Researcher: The target is Coenzyme PQQ synthesis protein D: MDNQKIYLKNPSVVCTELEDGAVLLNLDTKYYYSLNETGLRIWQIMDECRSSLEVAERLANEYEVSVERARESVERLIGELEKEGLIITKKGGD

The starting nanobody is: QLQLVESGGGLVQAGGSMRLSCAASGSVSSGLSGWHRQAPGKQRELVAAIIGGRTIYDDSVKGRFTISRDNTKNTVYLQMNSLKVEDTAVYYCARHDFSFGLGPPYWGQGTQVTVSS

This is the structural model for those sequences.
């Protein structure tokens, strides 16, 4: 099976919670990004879980949706976060 | 769908003042707005932002620039006082709508500010 990826938040990124979501600010690039409410919740779960599957299982339980639906949302967001450098990926054990 | 109208730029002498405006013609978050600038040969950089109830300023403009908003006009302003030649840049408004899980800002078209000595 494929390598397990470990996701770490970029230490230069600050999250500020707002009424309708959150802002991620990269202190190195000075770019900032909006997160909607679901995006914020995924971001918060990533403090407790380091893989996309673990995050998706947690999100599915909290939102009472299928793991498959949660995984689509989580993997999309994680891919976008990685593309923008807001998280750092490392390979775990093979 | 979202349209941003920036105004207020131009030529000004050092020590002068100028106010930039950015009006949005669509749904944007009232909790996140900003101004960035790009000088020739440099990367676009943050000048000022409103994030929730807080304002953030680049150190080079603190005490001289003020960001504010008028939510009834869906407009964000940048008041620039005591302008210096090094403030010369294209200034870009940044707005957000929070409709995506992760969203980059919507940028204005850019407004040239030129400070002459």
């Amino acid at each position: 099976m494929d390598n397990q990826k470990i996701y770490l938040k970029n230490p230069s990124v600050v999250c500020t919670e707002l009424e309708d979501g959150a802002v991620l600010l990269n202190l190195d690039t000075k770019y900032y990004y909006s997160l909607n409410e679901t995006g914020l919740r995924i971001w918060q779960i990533m403090d407790e879980c380091r893989s996309s599957l673990e995050v998706a299982e947690r999100l599915a339980n909290e939102y009472e949706v299928s793991v498959e639906r949660a995984r689509e949302s989580v993997e999309r967001l994680i891919g976008e976060l990685e593309k923008e450098g807001l998280i750092i990926t490392k390979k775990g054990g093979d | 769908q979202l349209q941003l109208v920036e105004s207020g730029g131009g030529l000004v002498q050092a020590g002068g003042s100028m106010r930039l405006s950015c009006a949005a013609s669509g749904s944007v978050s009232s909790g996140l707005s900003g101004w960035h600038r790009q000088a020739p040969g440099k990367q676009r950089e943050l000048v000022a932002a409103i994030i929730g109830g807080r304002t953030i300023y680049d150190d080079s403009v603190k005490g001289r620039f003020t960001i504010s908003r008028d939510n009834t006009k869906n407009t964000v302003y940048l008041q620039m006082n005591s302008l210096k030649v090094e403030d010369t840049a294209v200034y870009y408004c940044a707005r957000h709508d929070f409709s995506f899980g992760l969203g980059p800002p919507y940028w204005g078209q850019g407004t040239q500010v030129t400070v002459s000595s």

All structures and binding outcomes here are computed, and none has been measured.

What does the binder mutant His96Asn/Phe100Gly do?

Modeller: It is predicted to bind worse. In the starting CDR3 loop, His96 rests against target Tyr32 and Ser34, and the Phe100 backbone hydrogen-bonds to target Asn36. The mutant cannot be placed reliably, so its contacts are unknown.

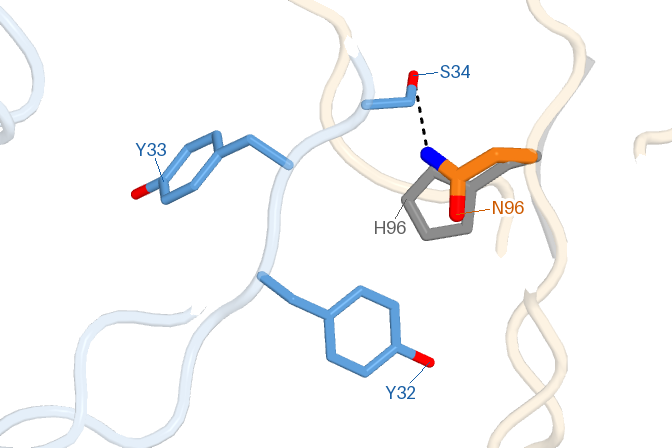
His96Asn is shown with the old side chain in gray, the new one in orange, and target Tyr32, Tyr33 and Ser34 in blue. Each close-up shows one of several predicted models, with close polar atoms joined by dashes; the text counts only contacts that most of the models share.

Researcher: And His96Asn alone?

Modeller: Predicted affinity decreases sharply. With no trustworthy pose, I can only infer that this design depends on the histidine's packing against target Tyr32 and Ser34. The start remains the running best.

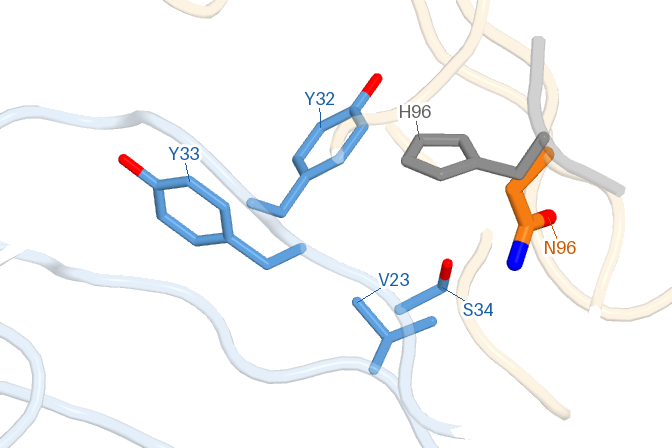
His96Asn beside target Val23, Tyr32, Tyr33 and Ser34.

Researcher: What about Leu102Thr/Gly103Leu?

Modeller: The pair is predicted to be strongly deleterious. Binder Leu102 normally sits among target Tyr33, Leu35, Glu80, Leu81 and Leu86, while Gly103 pairs backbones with target Ser34. A small polar residue may suit that largely hydrophobic patch poorly, or leucine may crowd the pairing, but the mutant's pose is too uncertain to tell.

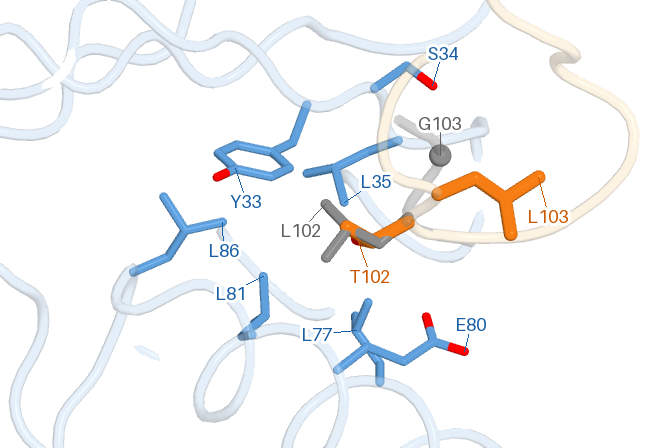
Leu102Thr/Gly103Leu near target Tyr33, Ser34, Leu35 and Leu81.

Researcher: How does Leu32Val/Gly101Glu fare?

Modeller: Predicted affinity increases, making this the running best. In CDR1, Val32 keeps target Val23 and Tyr32 as neighbours and trades Ser34 for Leu18. Glu101 retains the backbone bond to target Asn36 and adds a hydrogen bond to Ser73 on a target helix. Binder Phe98 also gains contact with Asn36. Either mutation could be responsible.

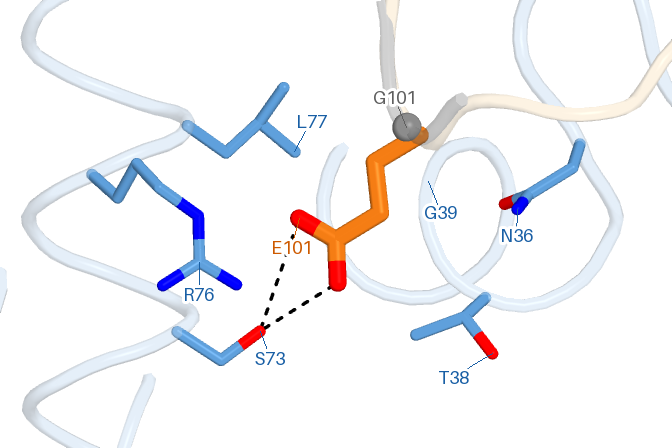
Gly101Glu with target Asn36, Ser73, Arg76 and Leu77.

Researcher: What happens with Phe98Arg?

Modeller: It is predicted to bind far worse. The CDR3 phenylalanine lies against target Leu18, Asp20, Gly21, Ser34, Leu35 and Asn36, and no dependable pose emerges with arginine. A flexible, charged chain probably replaces the ring poorly, even with Asp20 nearby.

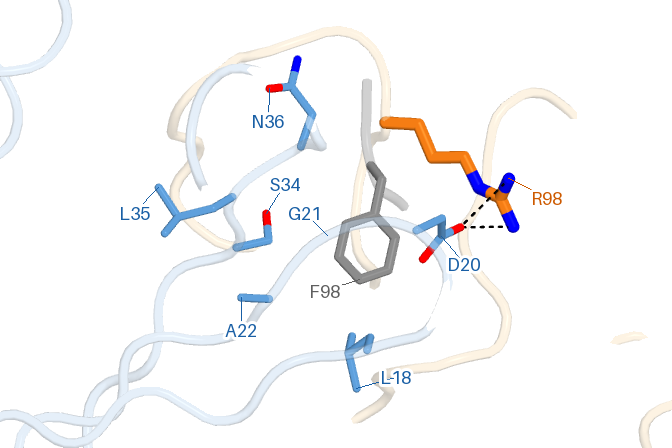
Phe98Arg among target Leu18, Asp20, Leu35 and Asn36.

Researcher: And Ser33Ala/Phe100Lys?

Modeller: This mutant is predicted to bind better, and both mutations carry forward. Binder residue 33 only grazes target Tyr32 before and after, and Lys100 keeps the backbone bonds to target Asn36. The gain may be indirect, since binder Glu101 now packs against target Ser73 and Leu77.

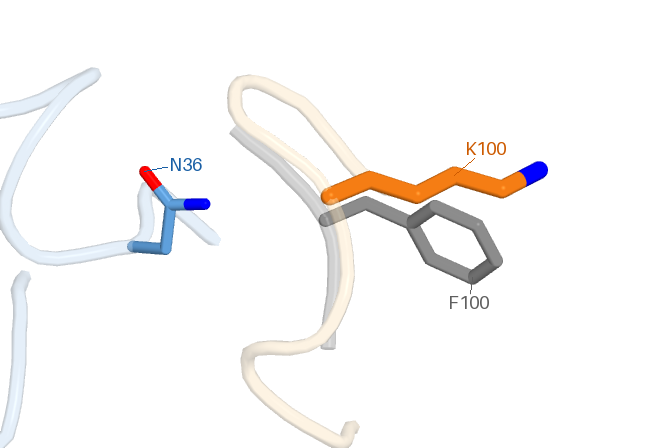
Phe100Lys next to target Asn36.

Researcher: What does Gly52Met/Phe98Ile do?

Modeller: Predicted affinity decreases greatly. Gly52 in CDR2 had scarcely reached target Leu18, whereas Phe98 had contacted both it and the target's Ser34 to Asn36 stretch. Losing the ring is a plausible cause, but the pose is unreliable and methionine could contribute.

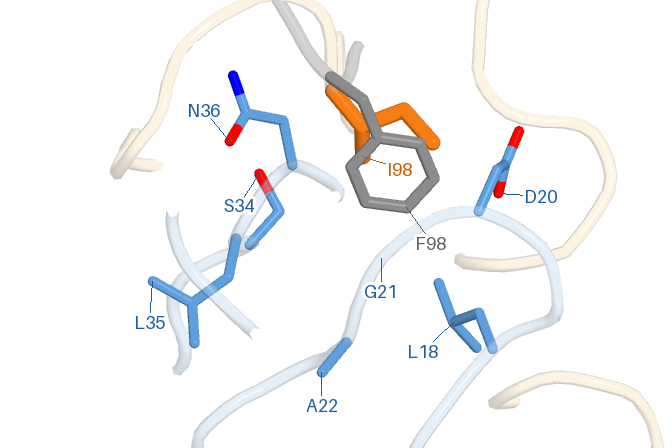
Phe98Ile with target Leu18, Asp20, Ser34 and Asn36.

Researcher: How about Glu101Tyr?

Modeller: It is predicted to be neutral, so Glu101 stays. Tyrosine gives up a salt bridge to target Arg76, keeps the hydrogen bonds to Asn36 and Ser73, and adds packing against target Thr38 and Ile42. The extra packing may offset the lost charge pair.

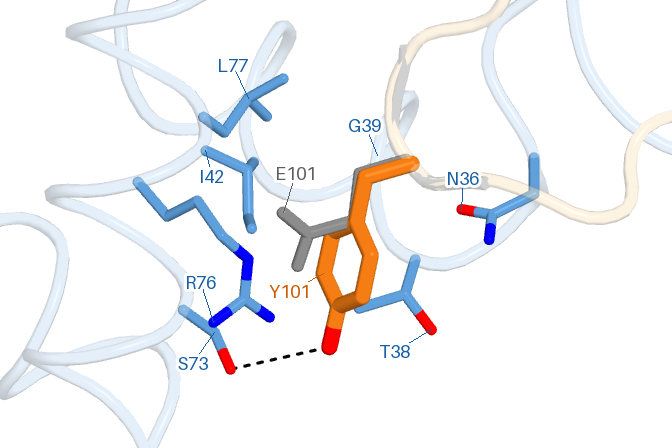
Glu101Tyr near target Thr38, Ile42, Ser73 and Arg76.

Researcher: And Phe98His/Glu101Leu?

Modeller: Predicted affinity is about unchanged, and the running best stands. His98 touches fewer target residues, keeping Asp20 and Asn36, but hydrogen-bonds to the Leu35 backbone. Leu101 loses the polar links to target Ser73 and Arg76 while reaching Thr38, and binder Ile51 leaves target Tyr32. Histidine may be tolerated because it too is a flat ring.

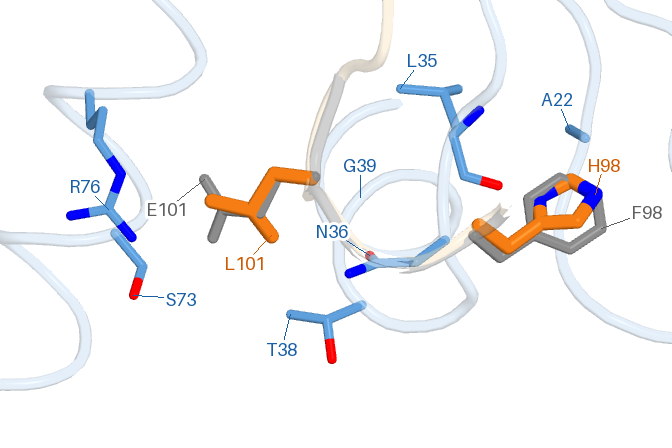
Phe98His/Glu101Leu beside target Leu35, Asn36, Thr38 and Ser73.

Researcher: What comes of Lys100Tyr?

Modeller: The mutation is predicted to be deleterious. Both residues make the same backbone hydrogen bonds to target Asn36, so the contacts do not explain the difference.

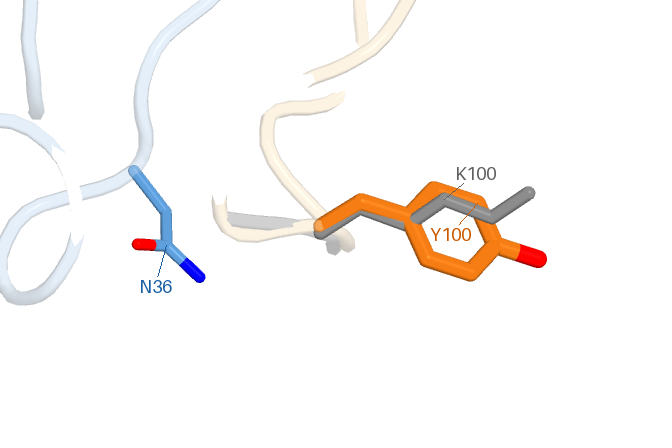
Lys100Tyr alongside target Asn36.

Researcher: And Leu102Tyr?

Modeller: Predicted affinity decreases steeply. Tyrosine retains target Tyr33, Leu35, Leu77, Glu80 and Leu81 but loses Leu86, while binder Phe98 picks up target Ala22. The contacts change little, though a larger ring bearing a hydroxyl may fit this leucine-rich patch poorly.

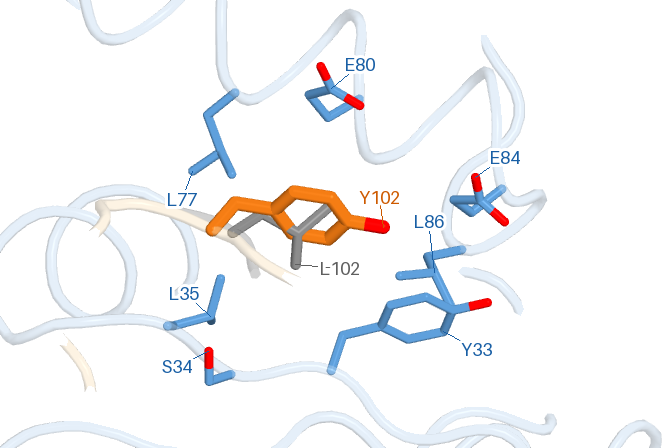
Leu102Tyr among target Tyr33, Leu35, Leu77, Glu80 and Leu86.

Researcher: How does Phe98Ala/Glu101Gly compare?

Modeller: It is predicted to bind much worse, with no credible pose. It removes both the ring lying against target Leu18 and Leu35 and the side chain reaching target Ser73, Arg76 and Leu77. Their separate costs cannot be read from this pair.

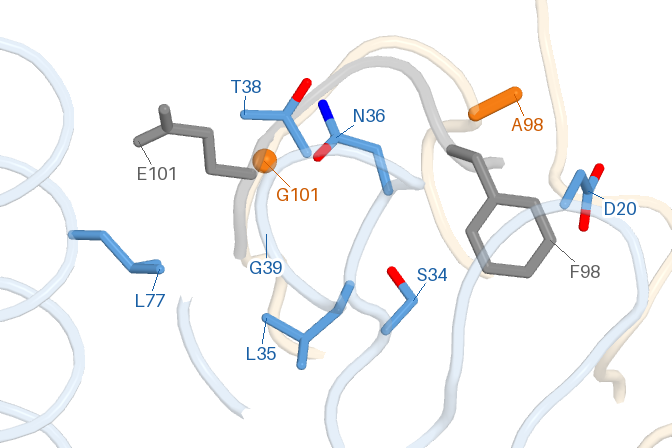
Phe98Ala/Glu101Gly with target Asp20, Leu35, Asn36 and Leu77.

Researcher: What about Ser29Asp/Phe98Gly?

Modeller: There is a large decrease in predicted affinity. CDR1 residue 29 only brushes target Leu18 either way, while Gly98 keeps just faint contact with target Ser34 and Asn36. The binder's Ser99 backbone gains a bond to Asn36, but its Ile51 loses target Tyr32 and its Glu101 loses packing against the helix. This suggests that the ring also helps seat other binder residues.

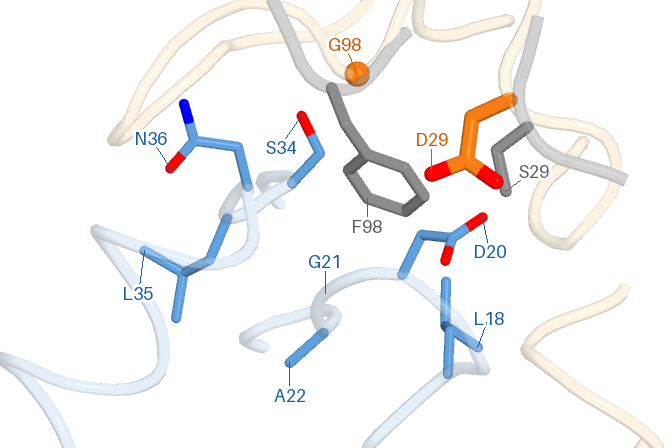
Ser29Asp/Phe98Gly near target Leu18, Asp20, Ser34 and Asn36.

Researcher: And Gly31Arg/Gly34Lys?

Modeller: Together they are predicted to be highly deleterious. Both CDR1 glycines had hardly met the target. Now Arg31 forms a salt bridge with target Asp20, Lys34 leans on target Tyr32, and Ser99 bonds to target Asn36. However, binder Leu46, Ala49 and Ile51 lose target Lys30, Tyr32 and Thr16, respectively. The added bulk may displace existing packing.

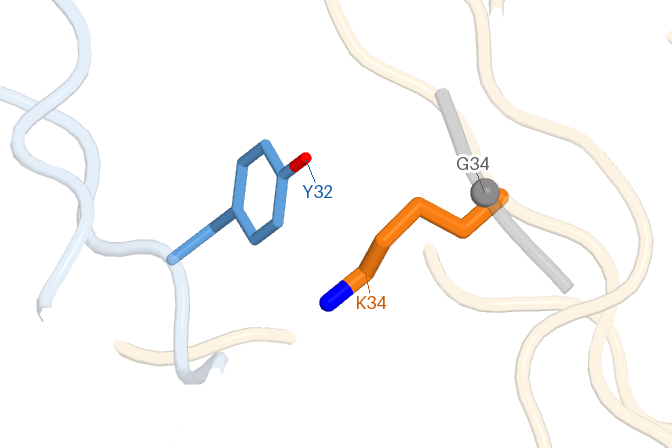
Gly34Lys beside target Tyr32.

Researcher: What does His96Asn do in the current running best?

Modeller: Here it is predicted to be beneficial, and it is kept. Histidine had contacted target Tyr32, Tyr33 and Ser34. Asparagine retains only Ser34, while binder Pro105 settles against Tyr32, perhaps given room by the smaller residue. The same mutation sharply lowered predicted affinity in the starting design, so its effect depends on the mutations adopted since.

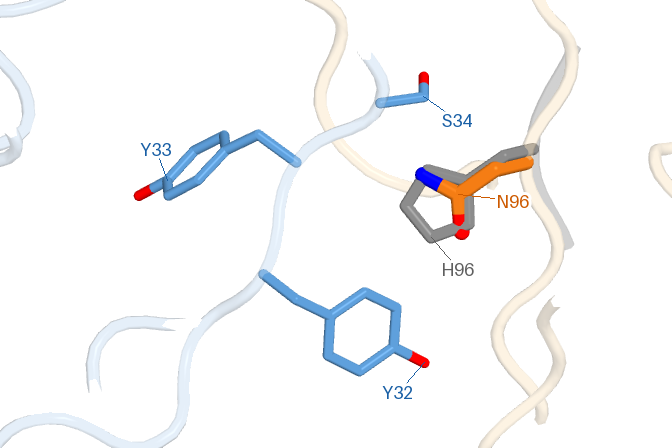
His96Asn with target Tyr32, Tyr33 and Ser34.

Researcher: How does Gly34Leu/Pro105Met fare?

Modeller: It is predicted to bind far worse. Leu34 presses on target Tyr32, which glycine only skimmed, and Met105 takes over proline's contact with that residue. Binder Val32, Leu46 and Ile51 lose target Tyr32, Lys30 and Val23, respectively, which suggests crowding around the tyrosine.

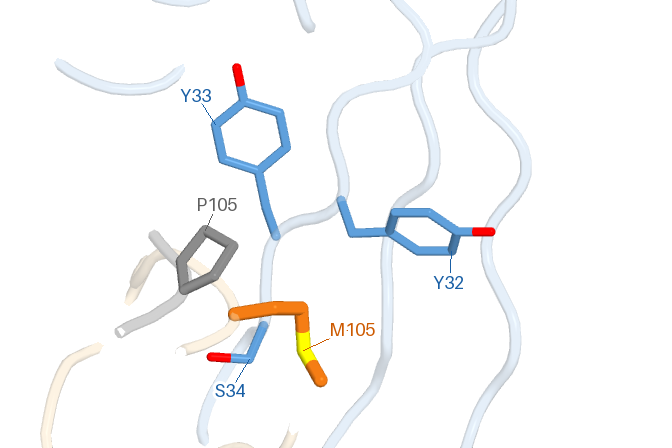
Pro105Met near target Tyr32, Tyr33 and Ser34.

Researcher: And Gly52Leu/Ala94Val?

Modeller: Predicted affinity decreases substantially. Glancing contacts become closer ones, Leu52 with target Thr16 and Leu18 and Val94 with target Tyr32, and CDR3 gains further contacts. Yet binder Val32, Ile51 and Asn96 lose their packing against target Val23, Thr16 and Ser34, respectively. Filling these spaces may shift the binder out of its earlier fit.

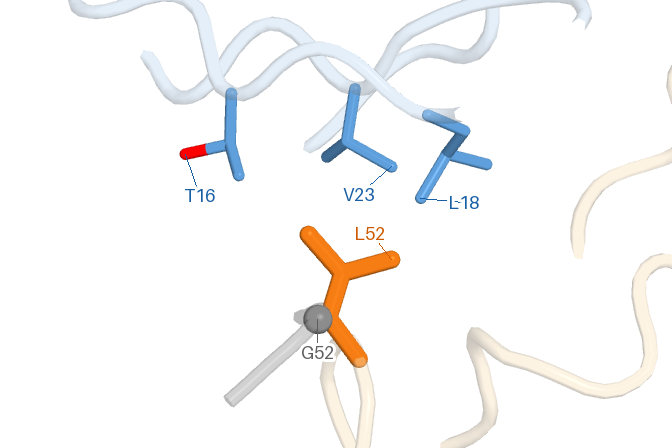
Gly52Leu beside target Thr16, Leu18 and Val23.

Researcher: What about Phe98Arg/Leu102Gly?

Modeller: The mutant is predicted to bind much worse. Arg98 hardly reaches target Asp20 and Asn36, and Gly102 only skims the patch that leucine filled. Despite some new contacts, binder Asp97 and Gly103 each lose a hydrogen bond to target Ser34, and Lys100 loses its backbone pairing with target Asn36. The two hydrophobic side chains probably help hold the loop in place.

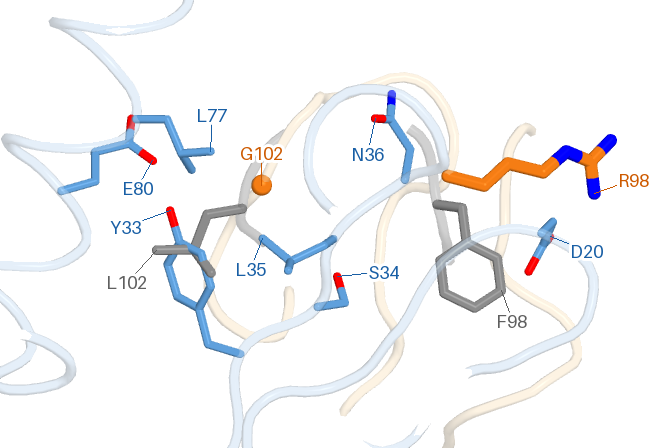
Phe98Arg/Leu102Gly with target Asp20, Tyr33, Leu35, Asn36 and Leu77.

Researcher: Which design is best overall?

Modeller: The one carrying Leu32Val/Ser33Ala/His96Asn/Phe100Lys/Gly101Glu, which is predicted to bind far better than the start and has a confidently modelled interface. Its sequence is: QLQLVESGGGLVQAGGSMRLSCAASGSVSSGVAGWHRQAPGKQRELVAAIIGGRTIYDDSVKGRFTISRDNTKNTVYLQMNSLKVEDTAVYYCARNDFSKELGPPYWGQGTQVTVSS

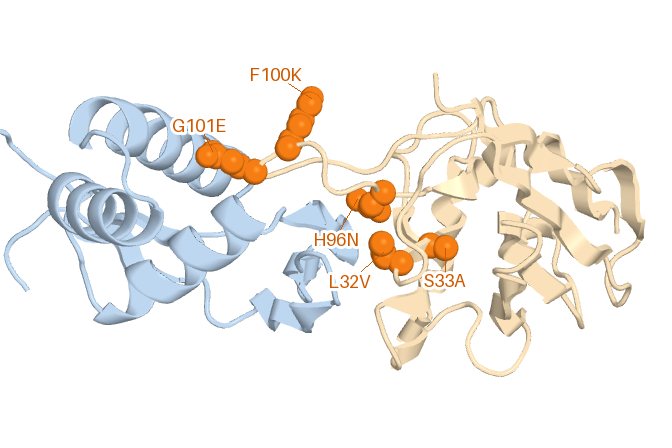
The whole final complex, with the target pale blue, the binder pale orange and the side chains that differ from the start as orange spheres.

Researcher: What does this target want from a binder?

Modeller: The predictions favor a CDR3 whose backbone, at positions 97, 100, 101 and 103, hydrogen-bonds to target Ser34 and Asn36. Two side chains appear to anchor it: a flat ring at 98, phenylalanine or possibly histidine, and leucine at 102, between the target's strand and helix.

Binder position 101 is more permissive, accepting glutamate for polar contacts with target Ser73 and Arg76, or tyrosine for broader packing. Lysine is favored over tyrosine at 100, and asparagine at 96 only in the later background. Binder Val32, Leu46, Ile51 and Pro105 add nonpolar packing across target Thr16, Val23, Leu25, Lys30 and Tyr32.

The predictions disfavor arginine at binder position 98 and tyrosine at 102. Judging from paired mutations only, they also disfavor shrinking either anchor or adding bulk around 31, 34, 52, 94 and 105, where new contacts come at the expense of existing ones.